# A minibinder against a cyanobacterial C-type lysozyme inhibitor domain-containing protein

Target sequence: MKLLSKQSTVLLGLTTCVLAHLPLPASADSTASLLLSLKCQSDYTVNVWRRYASGELLYRATGPLGNLRLGNGTRENTGAAEVYKFKNDNYVYQVLGGRGDHRQQGTLEVFKNGRSLLSQACGQEG

Starting binder, 63 residues: QLTFEEKVKEYAEGVKDPARLRILRELLRAYRRATSEEERRRIRRLFFALVAQPGPNAAEAQQ

The site spans several target strands and nearby loops. Binder helix 1 lies against target Y91, K112, R115 and L117, while helix 3 covers a largely nonpolar surface that includes target Y44, L65, L68, V110 and L118. All structures and binding outcomes here are computed predictions, not measurements.

Each variant edits the current lead, the best binder so far, beginning with the starting design.

## Binder helices 1 and 2

L27->I alters a helix 2 residue with no lasting target contact. If this edit goes ahead, the current lead is predicted to remain the better binder. The variant cannot be placed reliably on the target. Isoleucine branches close to the backbone and may disturb the binder's own packing.

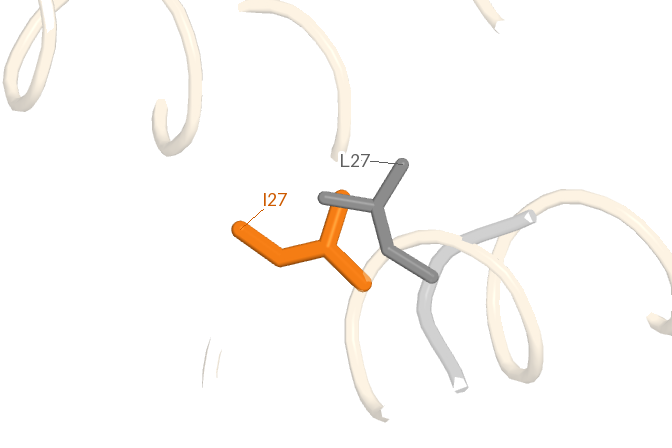
L27->I, with the old side chain gray and the new one orange; target residues, blue in other close-ups, are too distant to appear. The close-ups each come from a single predicted structure, whose polar contacts are dashed; the text counts only contacts that most of the models share.

In Y11->F/E13->Y/G55->A, the original Y11 rests on target Y91 and L117, Y11 and E13 both make backbone hydrogen bonds with target K112, and loop residue G55 has no regular partner. Against the target, this variant is predicted to perform worse than the current lead. Its binding position is uncertain, and no single edit can be blamed, though removing an acid near a lysine may contribute.

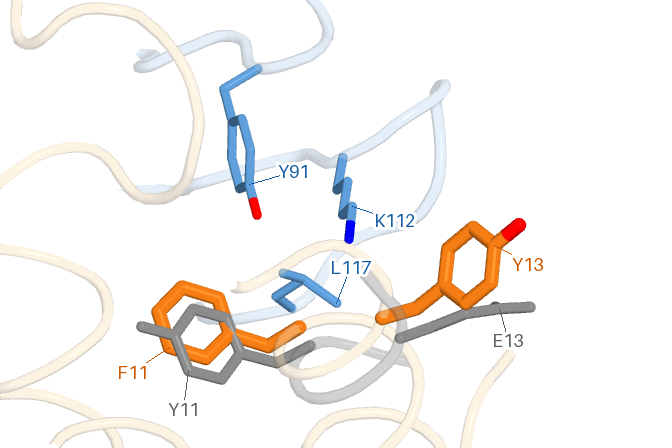
Y11->F/E13->Y beside target Y91, K112 and L117.

## Binder helix 3 and the chain ends

R41->E/F48->E/P54->K lies entirely in helix 3. Binder R41 makes no sustained contact, F48 sits among target Q41, Y44, L108, L118 and Q120, and P54 touches target L68. Following these edits, the modelled complex is more stable, and the variant becomes the current lead.

The binder shifts on the site. Its E48 touches target L118 and hydrogen-bonds to Q120, its K54 meets target L65, and its E41 stays free. Binder E10 now leans on target K112, E13 forms a salt bridge with that lysine, and binder A49 meets target Y44. Backbone hydrogen bonds from binder Y11 to target K112 and from binder A52 to target Y44 disappear. Replacing a bulky ring and a rigid proline may let the helix settle differently, but the edits' contributions cannot be separated.

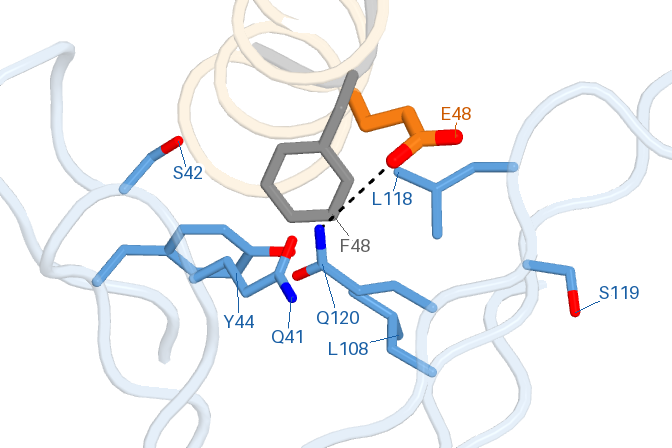
F48->E among target Q41, Y44, L108, L118 and Q120.

A49->L enlarges the helix 3 alanine facing target Y44. In this variant, predicted binding is far weaker than in the current lead. No dependable arrangement emerges, plausibly because leucine needs more room than this close approach allows.

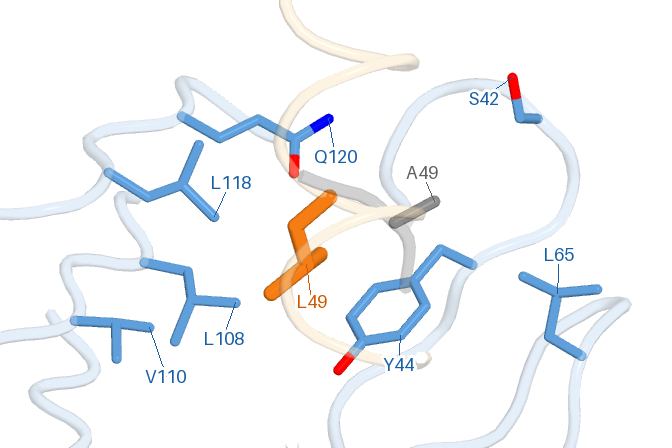
A49->L with target S42, Y44, L65 and L118.

L2->W/K7->P replaces a loop leucine touching target R115 and a helix 1 lysine lying along target L117. If these edits go ahead, the current lead is expected to be the better binder by far. The new contacts are unresolved. Proline could break helix 1, although tryptophan's bulk may also matter.

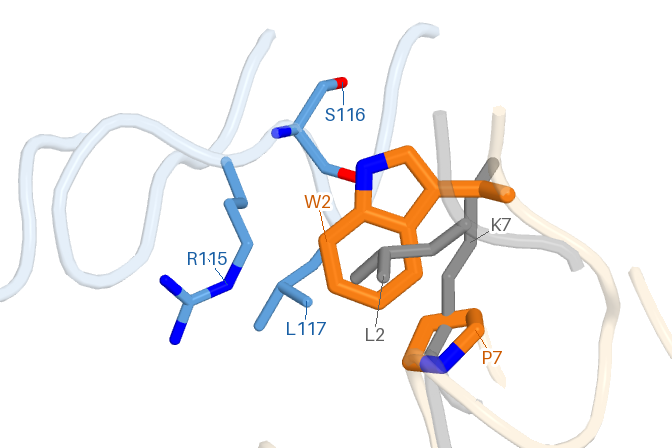
L2->W/K7->P overlaid on the earlier design's pose, near target R115, S116 and L117.

R42->F/L46->M changes helix 3, where R42 has no consistent target partner and L46 rests against target L65. This variant is predicted to perform much worse than the current lead, and its placement is unclear. An exposed phenylalanine or a more flexible methionine could be responsible.

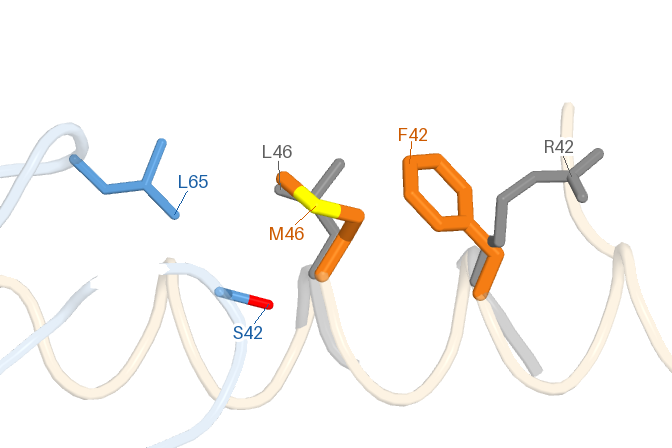
R42->F/L46->M overlaid on the earlier design's pose, near target S42 and L65.

L2->I/F47->V alters the loop contact with target R115 and a helix 3 ring that only grazes target L117. Following these edits, the computed complex is far less stable, with no well-defined geometry. The ring may support the binder's fold, but its loss is not isolated here.

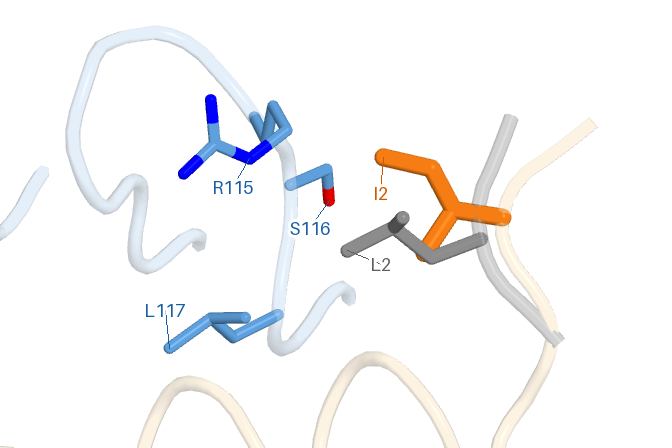
L2->I overlaid on the earlier design's pose, beside target R115, S116 and L117.

A59->H changes a residue in the C-terminal loop that holds no lasting contact with the target. Binding is predicted to be much weaker than in the current lead. The variant has no trustworthy placement, and the contacts do not explain the loss.

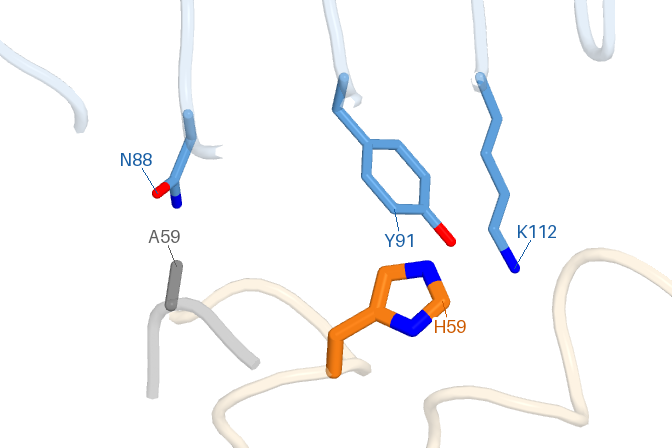
A59->H overlaid on the earlier design's pose, with target N88, Y91 and K112.

F47->A removes just the ring that brushes target L117. With this edit, the current lead is expected to remain by far the better binder. The variant's position is unresolved. So large a loss from so light a contact suggests that binder F47 braces the fold, consistent with the variant containing F47->V.

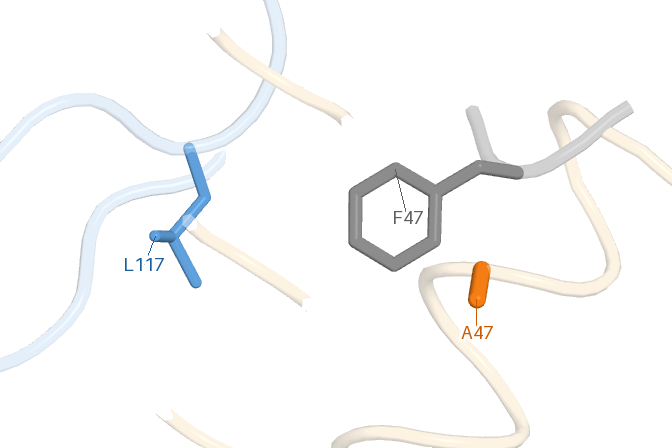
F47->A beside target L117.

## Around target Y44 and L65

Q53->H/E60->H edits helix 3 and the following loop. Binder Q53 nestles against target Y44, G63, L65 and G66, hydrogen-bonds to the backbone of the latter three, and pairs its own backbone with target N67 and L68. Binder E60 only skims target N67 and L68. Against the target, the variant is predicted to perform far worse than the current lead. Its contacts are uncertain. Histidine probably cannot reproduce glutamine's hydrogen bonds, though E60->H may share the blame.

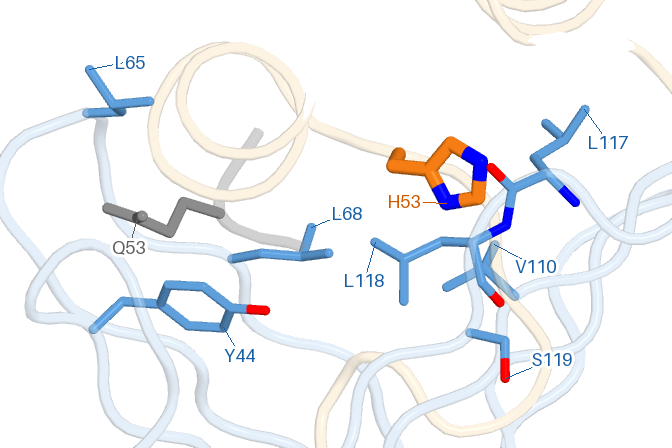
Q53->H overlaid on the earlier design's pose, with target Y44, L65, L68 and V110.

L46->Y puts an aromatic ring at the helix 3 position touching target L65. Following this edit, the modelled complex is more stable, and Y46 is carried forward. The tyrosine still lies against target L65, while binder Q53 loses its hydrogen bond to target G63. A broad, rigid ring may cover the target leucine more effectively than an aliphatic side chain.

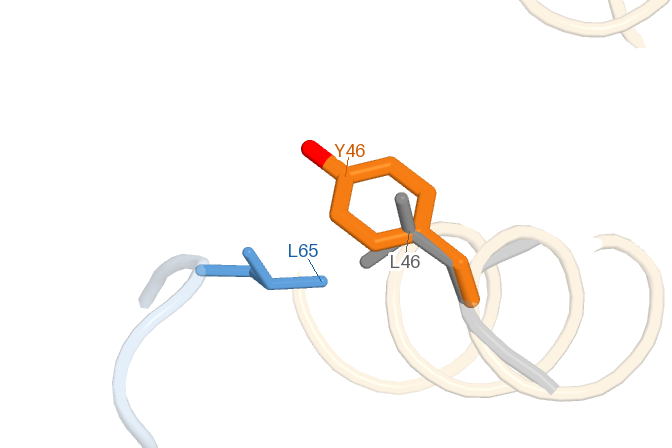
L46->Y beside target L65.

Q53->R replaces the glutamine that lies against target Y44 and still hydrogen-bonds to the target backbone from L65 to L68. In this variant, predicted binding is far weaker than in the current lead, and no clear binding mode appears. Arginine is longer, charged and lacks a side-chain acceptor, so it probably fits poorly where an amide fits well.

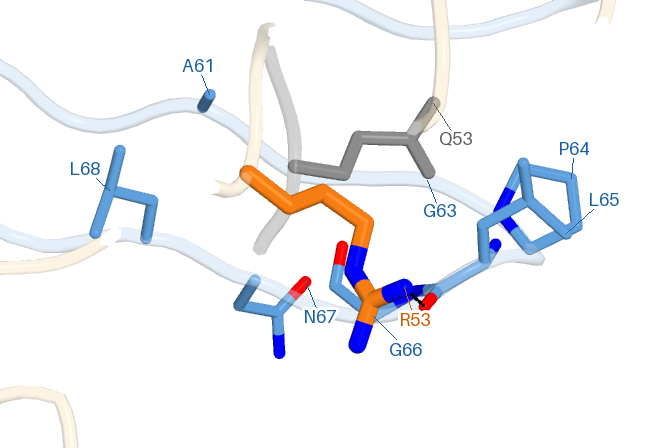
Q53->R with target G63, P64, L65, G66, N67 and L68.

A49->I places a branched side chain where alanine meets target Y44. If it goes ahead, the current lead is predicted to stay much the better binder. The isoleucine touches target S42, Y44, P64 and L65, and binder E13 gains a backbone hydrogen bond with target K112, but binder Q53 loses its backbone pairing with target N67. As with leucine, bulk probably keeps helix 3 from seating closely, despite the added contacts.

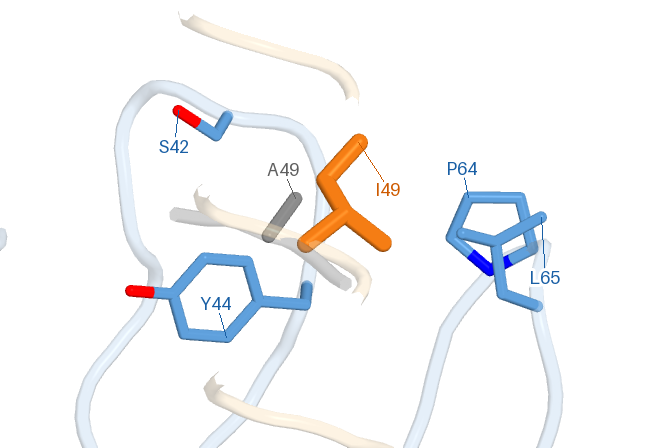
A49->I among target S42, Y44, P64 and L65.

## Across the target's strands

Y11->F/K54->L edits a helix 1 tyrosine resting on target Y91 and L117, and a helix 3 lysine in faint contact with target L65, G66, L68 and Y93. The variant is predicted to perform better than the current lead and replaces it.

Binder F11 keeps the tyrosine's partners, and both it and G14 gain backbone hydrogen bonds with target Y91. Binder L54 settles on target L65, and binder V51 reaches target Y93. Shedding a hydroxyl and a charge plausibly suits these nonpolar surfaces. Y11->F also appears in an earlier losing combination, and neither edit is tested alone.

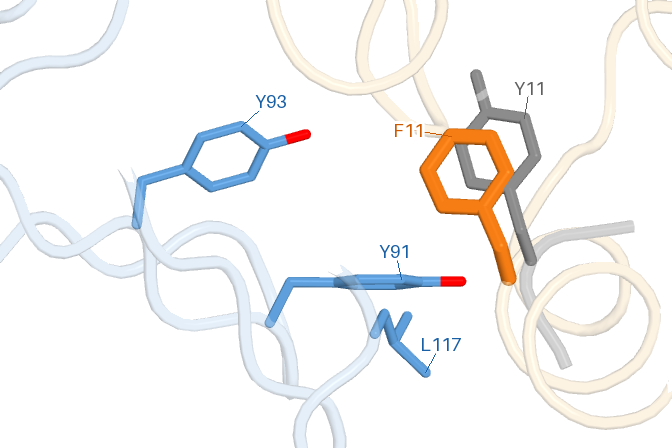
Y11->F beside target Y91, Y93 and L117.

E48->T shortens a helix 3 side chain that touches target L118. Computed binding is stronger than in the current lead, so the edit is kept. Threonine fits against target L118 and Q120, while binder R45 trades its hydrogen bond to target Q41 for a backbone hydrogen bond and close packing with that residue. A compact, neutral side chain may sit more comfortably between leucine and glutamine than a long acid does.

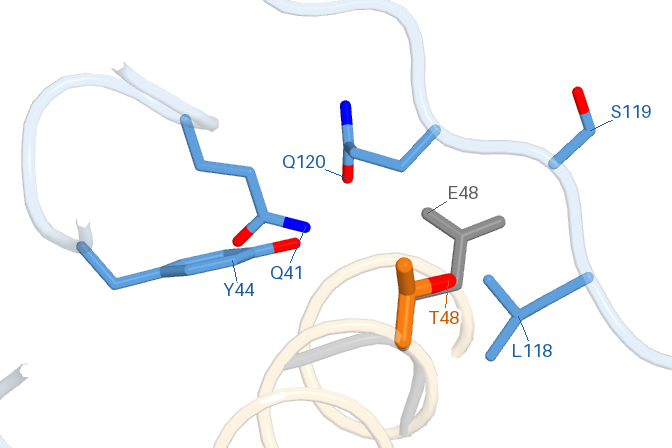
E48->T among target Q41, Y44, L118 and Q120.

Q63->D makes an acid of the binder's terminal residue, which lightly brushes target R69. Following this edit, the predicted complex is about equally stable, and the current lead stays. The aspartate forms a salt bridge with target R69, but a charge pair on a probably mobile, solvated tail may add little.

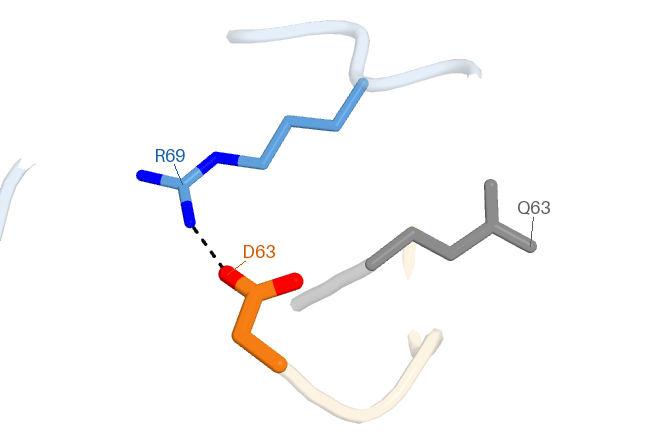
Q63->D beside target R69, with the old binder overlaid on the new pose.

## The whole interface

The best design carries Y11->F/R41->E/L46->Y/F48->T/P54->L. It is predicted to bind far better than the starting design, with a confidently modelled interface.

Final sequence: QLTFEEKVKEFAEGVKDPARLRILRELLRAYRRATSEEERERIRRYFTALVAQLGPNAAEAQQ

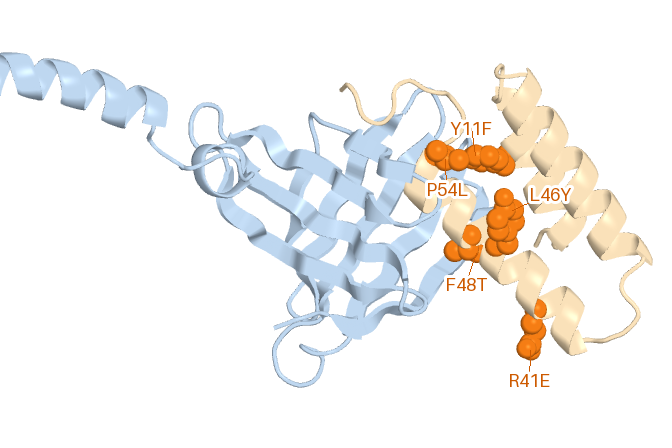
The final complex, with the target pale blue, the binder pale orange and side chains that differ from the start as orange spheres.

The predictions favor a helix 3 that sits close to the target. On the binder, that means glutamine at 53 to hydrogen-bond with the backbone around target L65, a small alanine at 49 against target Y44, and a compact threonine at 48 beside target L118 and Q120. Binder Y46 and L54 supply aromatic and aliphatic cover for target L65, while binder V51 meets target Y93, V110 and L118.

On helix 1, the favored design sets an aromatic residue at 11 against target Y91 and L117. Its acids at 10 and 13 pair with target K112, and the one at 10 also reaches target R115. The individual value of binder F11, E41 and L54 remains unknown, since each arrives with other edits.

The predictions argue against bulk at binder position 49, replacing Q53, or stripping the ring from F47. They also counsel care at positions with little target contact, such as binder L27 and A59, and show that extra contacts alone need not improve modelled binding.